The starting design was a nanobody directed at the small subunit of exodeoxyribonuclease 7 from Corynebacterium durum.

Target sequence: MNENAFPAVETLTYEAALAELIEIVKILELGQMGLDESLKYWERAEALSKRCEEHLAGARQRVETALGTDNGNDATT

Starting nanobody: QVQLQESGGGLVQAGGSLRLSCAASERTSRILVMGWFRQGPGKEREFAAAITLLGGLTYYADSVKGRFTISRDNDKNTVYLQMNSLKPDDTAVYYCAASRDYIGTGADAESDYDYWGQGTQVTVSS

Backbone model:
Amino acid sequence: MNENAFPAVETLTYEAALAELIEIVKILELGQMGLDESLKYWERAEALSKRCEEHLAGARQRVETALGTDNGNDATT
Amino acid sequence: QVQLQESGGGLVQAGGSLRLSCAASERTSRILVMGWFRQGPGKEREFAAAITLLGGLTYYADSVKGRFTISRDNDKNTVYLQMNSLKPDDTAVYYCAASRDYIGTGADAESDYDYWGQGTQVTVSS
């Protein structure tokens, strides 16, 4: 697995992470791979999904601050 | 087995434009990434651009960003490299490459490409 040629997931914008996640989902949907290969794609997709969620949580926080409400899922306590 | 056929190279003056084409043979439709590498005189082969065929994600080396545009024709497993504002430093043999695997963060990694073309010469004169 070559993980180091382009930016790490942690550096991706929301749009870049989402675009790559969609690419990987399309690859997994082809279904023409063995277990080890599919697990590598699945792990990357999970990391990208978390990155997208981080961006969305940040955007929700900004909206909630602007409107005076605070009900983020990960911050309910 | 995929065979790659490059075309469009030639001699051009600095500031000019060329469009390279690379067609993959119709032996298989599962090619996920296609790209271009180049090797200038006395240099190692370096990445120029790549595109994913399912989602159309593009990747560019910093040295060509803004001047080169990679594009695809999904129906023909063909990619194009539009090269604008060419400089003498762009003189190189340009190689088309293809991979049956997604190489997302590794699109610039030469070892991740399964198939290679013969190369087409691009010469940019001053």
């Amino acid at each position: 697995m070559n993980e180091n040629a382009f930016p790490a997931v942690e550096t991706l914008t929301y749009e870049a992470a989402l675009a790559e996640l969609i690419e990987i989902v399309k690859i997994l949907e082809l279904g023409q791979m063995g277990l080890d290969e599919s697990l590598k794609y699945w792990e990357r997709a999970e990391a990208l999904s978390k990155r997208c969620e981080e961006h969305l949580a940040g955007a929700r926080q900004r909206v909630e601050t602007a409107l005076g409400t605070d009900n983020g899922n990960d911050a309910t306590t | 087995q995929v065979q790659l056929q490059e075309s469009g190279g030639g001699l051009v003056q600095a500031g000019g434009s060329l469009r390279l084409s690379c067609a993959a043979s119709e032996r298989t439709s599962r090619i996920l990434v296609m790209g271009w590498f180049r090797q200038g005189p006395g240099k190692e082969r370096e990445f120029a651009a790549a595109i994913t065929l399912l989602g159309g994600l593009t990747y560019y080396a910093d040295s060509v960003k803004g001047r080169f545009t990679i594009s695809r024709d999904n129906d023909k497993n063909t990619v194009y490299l539009q090269m604008n504002s060419l400089k003498p430093d762009d003189t190189a043999v340009y190689y088309c490459a293809a991979s049956r695997d997604y190489i997302g963060t590794g699109a610039d990694a030469e070892s991740d490409y399964d198939y290679w073309g013969q190369g087409t010469q691009v010469t940019v004169s001053s």

Every structure and outcome here was computed, and nothing about binding was measured. Numbering is sequential along each chain, not by an antibody scheme.

The nanobody sat against a largely helical surface. In CDR1, R30 hydrogen-bonded to the backbone of target Q32, and L32 rested on target I27. In CDR2, T52 and the G55 backbone hydrogen-bonded to target E23. L54 lay on target K26 and I27, with a backbone bond to K26, while L57 covered target A19 and E20. In CDR3, Y102 packed against target E20, E23, I24, I27 and Y41, hydrogen-bonding to E20 and, through backbone, to Y41. D101 sat near the like-charged target E37.

## Mutant 1

G to R at position 55 gave a predicted loss. This CDR2 glycine had made a backbone hydrogen bond to target E23, and the mutant could not be placed reliably. Arginine might complement a glutamate, but the loop probably needed glycine's small size or flexibility.

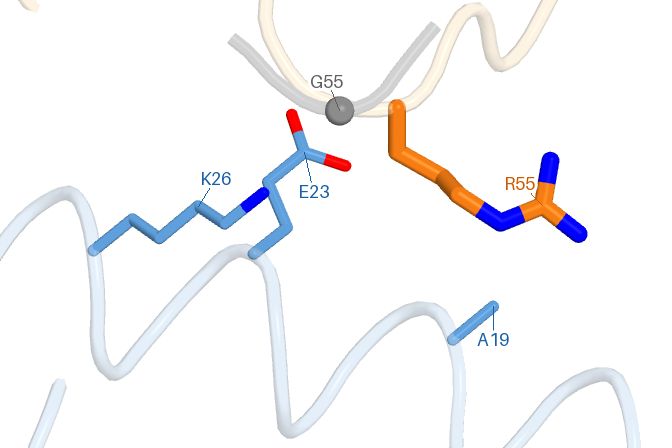
G to R at position 55 near target A19, E23 and K26, with the old side chain gray, the new orange and the target blue. Here and below, any dashes link polar atoms that lie close in one sampled model; only those that persist from model to model count as bonds in the text.

## Mutant 2

A to Y at position 107 left the prediction essentially unchanged. The CDR3 alanine had no consistent target contact, and the mutant's pose was uncertain, so nothing suggested a use for the ring. The starting design remained the incumbent, the best so far.

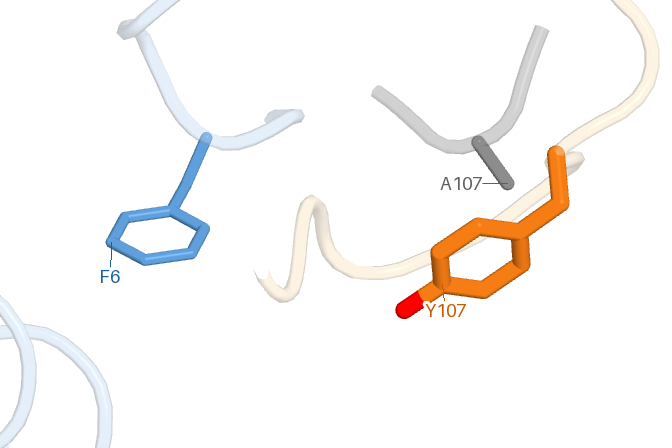
A to Y at position 107, with target F6.

## Mutant 3

G to N at position 56 produced a predicted gain and became the incumbent. Glycine had only grazed target E23. Asparagine packed against target A19 and E23 and bonded to E23 through side chain and backbone, plausibly because an amide is a good donor for a carboxylate.

The pose also shifted. Binder L53 gained a backbone bond to E23, and L54 traded target I27 and its bond to K26 for contact with I22 and E23.

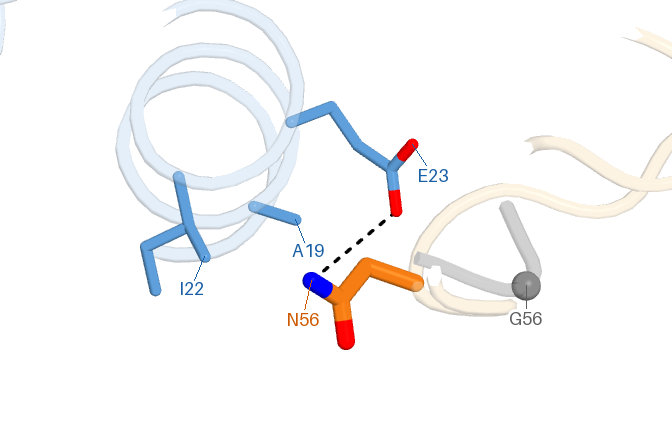
G to N at position 56, with target A19, I22 and E23.

## Mutant 4

L to R at position 54 brought a large predicted loss. The leucine had packed on target I22, E23 and K26, and no dependable pose survived its replacement. Arginine probably fitted that surface poorly and put positive charge beside K26.

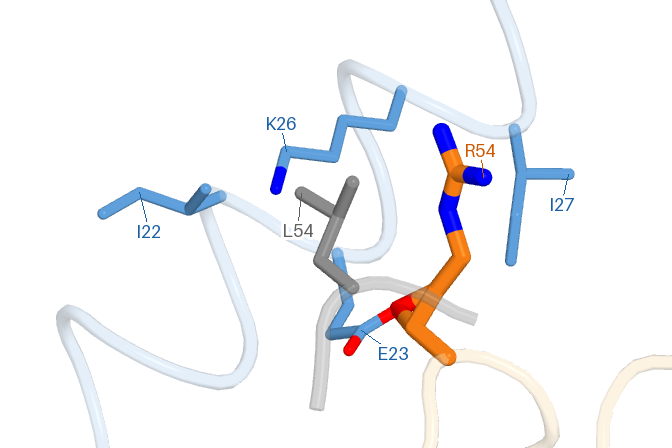
L to R at position 54, with target I22, E23, K26 and I27.

## Mutant 5

Y to D at position 59, Y to Q at 102, I to R at 103 and G to V at 106 together caused a large predicted loss. The pose became uncertain. Binder Y59 and G106 had been peripheral, but Y102 had covered target F6, E20, I24, I27 and Y41, and I103 had rested on target K40 and Y41. Making both central residues polar was a likely, though unisolated, cause.

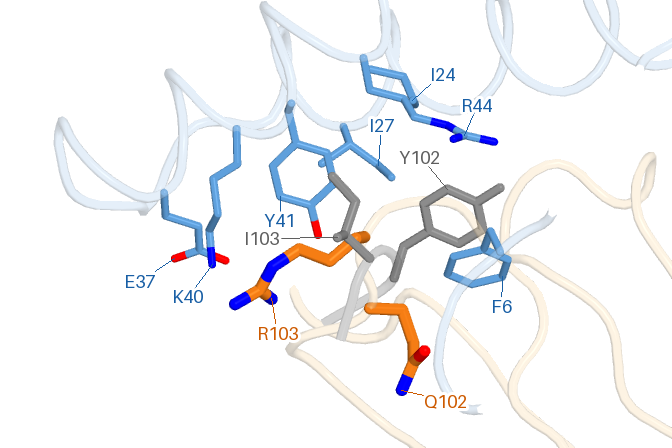
Y to Q at position 102 and I to R at 103, laid onto the earlier pose, with target F6, I24, I27, K40 and Y41.

## Mutant 6

N to G at position 56, I to W at 103, G to Q at 106 and D to H at 112 yielded a large predicted gain. This mutant became the incumbent.

Restoring glycine gave up the asparagine's bonds to target E23, and the pose shifted, returning binder L54 to target I27. Where I103 had lain on target K40 and Y41, W103 met target N4. Q106 bonded to the backbone of target A5 and packed on P7, whereas glycine had only brushed E3 and N4. H112 bonded to the backbone of target E3, where aspartate had made no lasting contact. Engaging the target's N-terminal loop probably helped, but no single mutation could be credited.

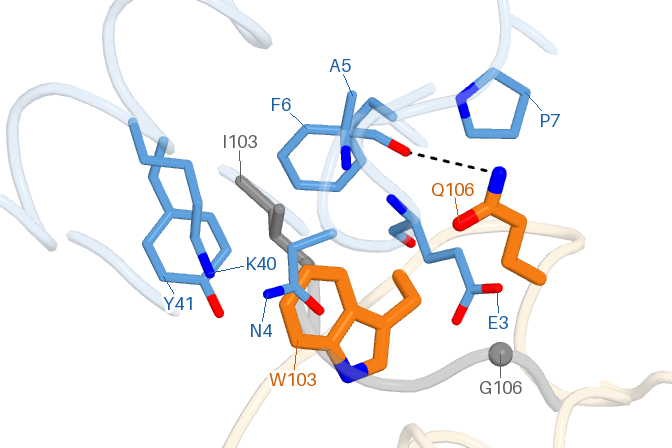
I to W at position 103 and G to Q at 106, with target E3 through P7, K40 and Y41.

## Mutant 7

A large predicted loss followed from L to T at position 32, Y to L at 102, T to L at 105 and Q to S at 106. No clear pose emerged. Binder L32 and Y102 had both covered target I27, and Q106 had held target A5 and P7, which T105 only skimmed. Shrinking the main contacting side chains may have left too little surface buried.

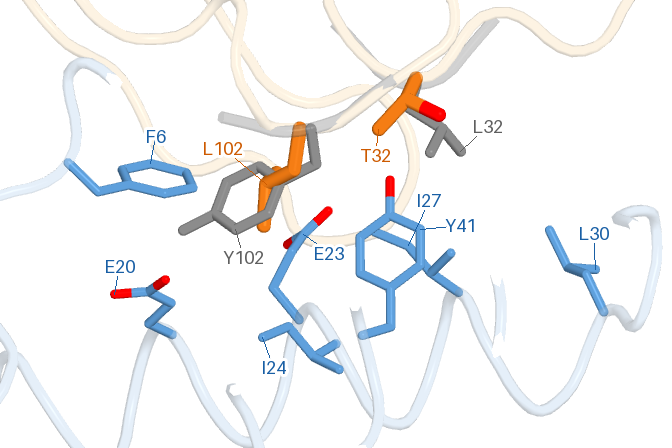
Y to L at position 102 and L to T at 32, with target F6, E20, E23, I24, I27, L30 and Y41.

## Mutant 8

G to Y at position 55, G to D at 56, G to L at 104 and S to D at 111 amounted to a large predicted loss. The pose was unresolved. Binder G55 and G56 had adjoined target E23, G104 had grazed target F6 and E20, and S111 had no regular contact. The added bulk may have distorted the loops, and D56 may have repelled E23.

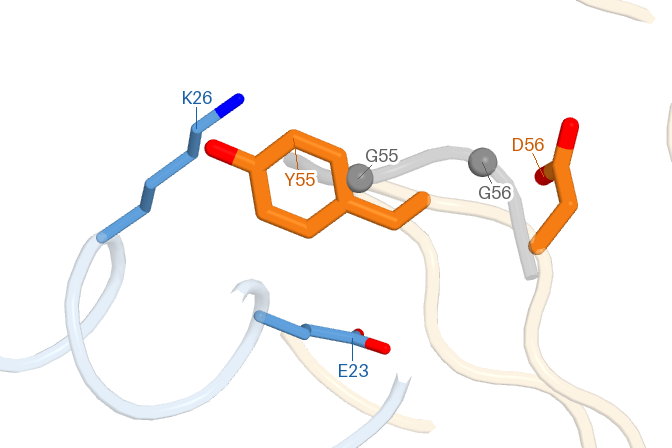
G to Y at position 55 and G to D at 56, with target E23 and K26.

## Mutant 9

Combining L to W at position 54, G to Q at 55, L to M at 57 and Y to W at 102 led to a large predicted loss. The mutant had no reliable placement. All the original residues had touched the target helix spanning A19 to I27, so crowding was plausible, though the responsible mutation was unknown.

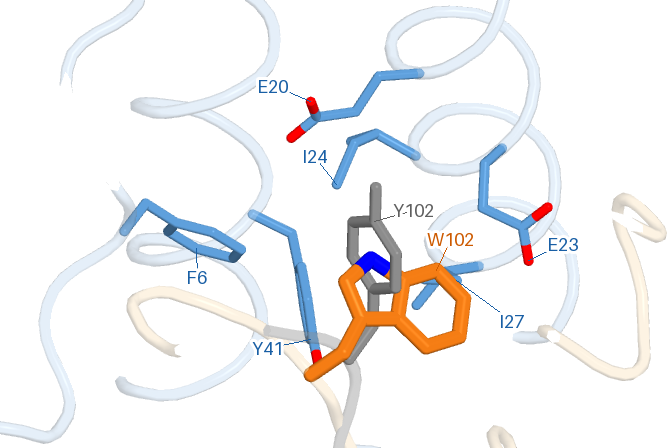
Y to W at position 102, laid onto the earlier pose, with target F6, E20, E23, I24, I27 and Y41.

## Mutant 10

G to A at position 104 resulted in a large predicted loss. Glycine had lightly touched target F6 and E20, and alanine made no stable contact. Binder W103 left target N4 for Y41 and R44, and L57 gained target E20, while binder R30 lost its bond to target Q32 and salt bridge with E37. Such scattered effects from a methyl group suggested that glycine permitted a particular CDR3 shape.

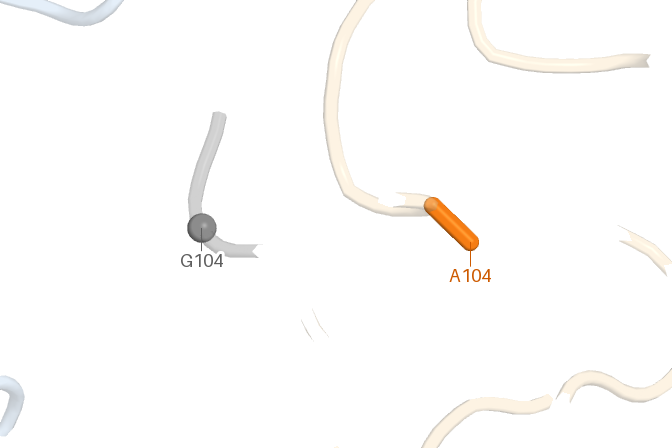
G to A at position 104, with the old binder laid onto the new pose and no target residue close enough to draw.

## Mutant 11

T to S at position 105 delivered a predicted gain and was carried forward. Both residues made only glancing contact with target P7, so the contacts did not explain the result.

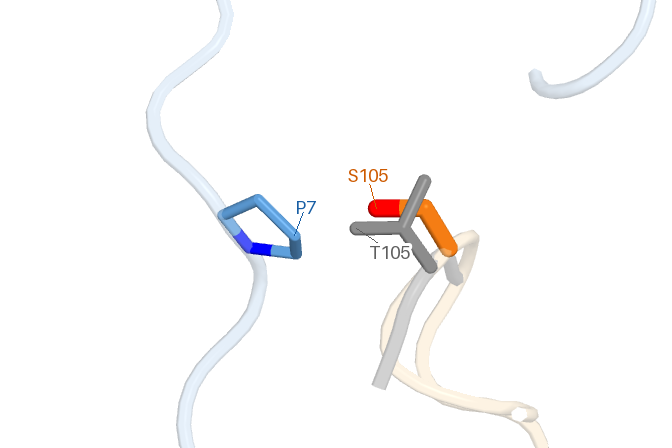
T to S at position 105, with target P7.

## Mutant 12

R to L at position 30, G to D at 55, L to Y at 57 and S to D at 111 ended in a large predicted loss. The pose could not be trusted. Binder R30 had packed on target L30, bonded to Q32 and paired with E37, and leucine could supply neither polar interaction. An acid replacing G55 beside target E23, or a ring replacing L57 over target A19 and E20, may also have hurt.

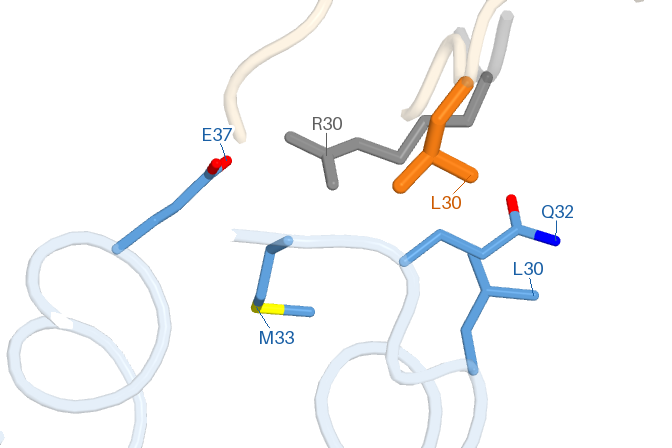
R to L at position 30, laid onto the earlier pose, with target L30, Q32, M33 and E37.

## Mutant 13

W to G at position 103 incurred a large predicted loss. In the incumbent, the tryptophan lay against target N4, A5, F6 and K40, whereas glycine only grazed F6 and P7. Binder Q106 also lost target P7, and H112 lost its bond to target E3. The broad ring apparently helped keep CDR3 and the N-terminal loop together.

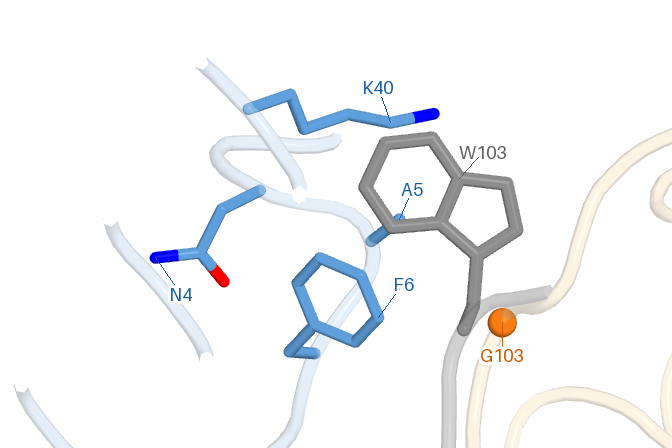
W to G at position 103, with target N4, A5, F6 and K40.

## Mutant 14

L to Q at position 53, W to D at 103, S to V at 105 and S to G at 111 added up to a large predicted loss. No convincing pose remained. Binder L53, S105 and S111 had made little or no contact. Removing W103 from the N-terminal loop was the likeliest cause, given the previous mutant.

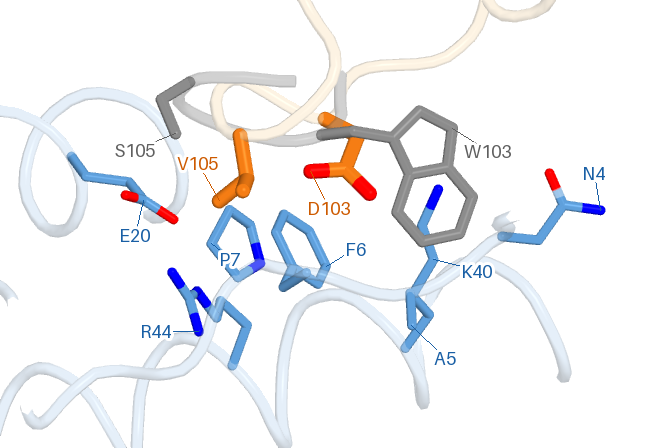
W to D at position 103 and S to V at 105, laid onto the earlier pose, with target N4 through P7, E20, K40 and R44.

## Mutant 15

For T to Q at position 52, the result was a large predicted loss. Threonine had both packed against and hydrogen-bonded to target E23, and the mutant lacked a credible pose. Glutamine can donate hydrogen bonds too, but was perhaps too long for this spot.

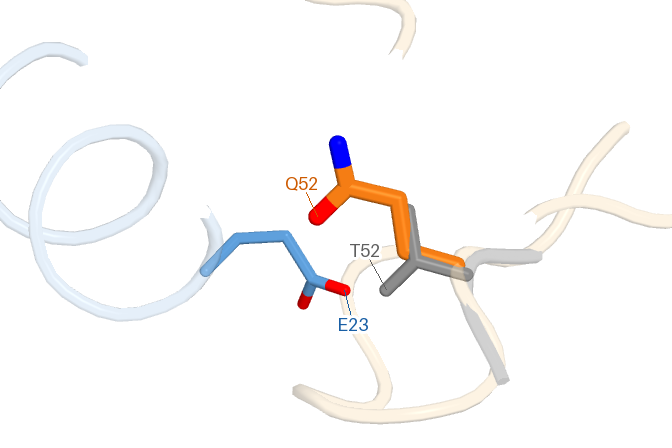
T to Q at position 52, laid onto the earlier pose, with target E23.

## Mutant 16

T to V at position 52 came out as a large predicted loss. The pose was again uncertain. Valine keeps threonine's shape but lacks its hydroxyl. Taken with the glutamine result, this suggested that target E23 needed a donor on a short side chain here.

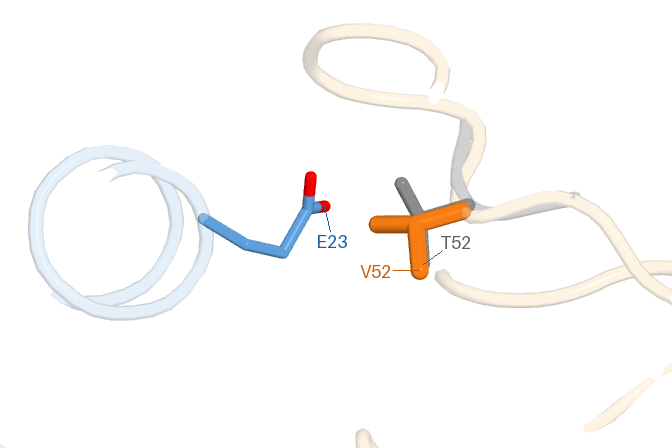
T to V at position 52, laid onto the earlier pose, with target E23.

## The resulting design

Mutant 11 was the best overall, a large predicted gain over the start, with a moderately confident interface. It carried W103, S105, Q106 and H112, with position 56 back at glycine.

Final nanobody: QVQLQESGGGLVQAGGSLRLSCAASERTSRILVMGWFRQGPGKEREFAAAITLLGGLTYYADSVKGRFTISRDNDKNTVYLQMNSLKPDDTAVYYCAASRDYWGSQADAESHYDYWGQGTQVTVSS

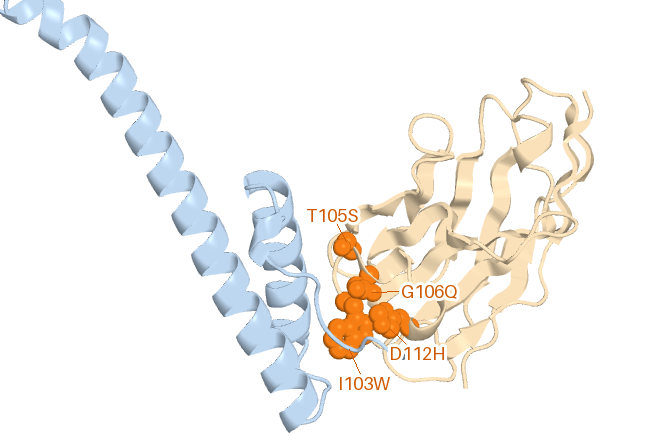
The final complex, with the target pale blue, the binder pale orange and side chains that differ from the start as orange spheres.

## What the target wants

The predictions favored a short hydrogen-bond donor at binder position 52 for target E23, leucine at 54 over target K26 and I27, and a broad aromatic at 103 against the N-terminal loop and K40. They also favored glycine at 55 and 104, and serine over threonine at 105.

Other positions carried the modelled interface but were changed only in groups. Binder Y102 covered the patch around target F6, I24, I27 and Y41, L32 and L57 added hydrophobic packing, and R30 paired with target E37. Polar Q106 and H112 reached target P7 and E3.

The predictions argued against arginine at 54, side chains on those two glycines, a longer or nonpolar residue at 52, and stripping the ring from 103.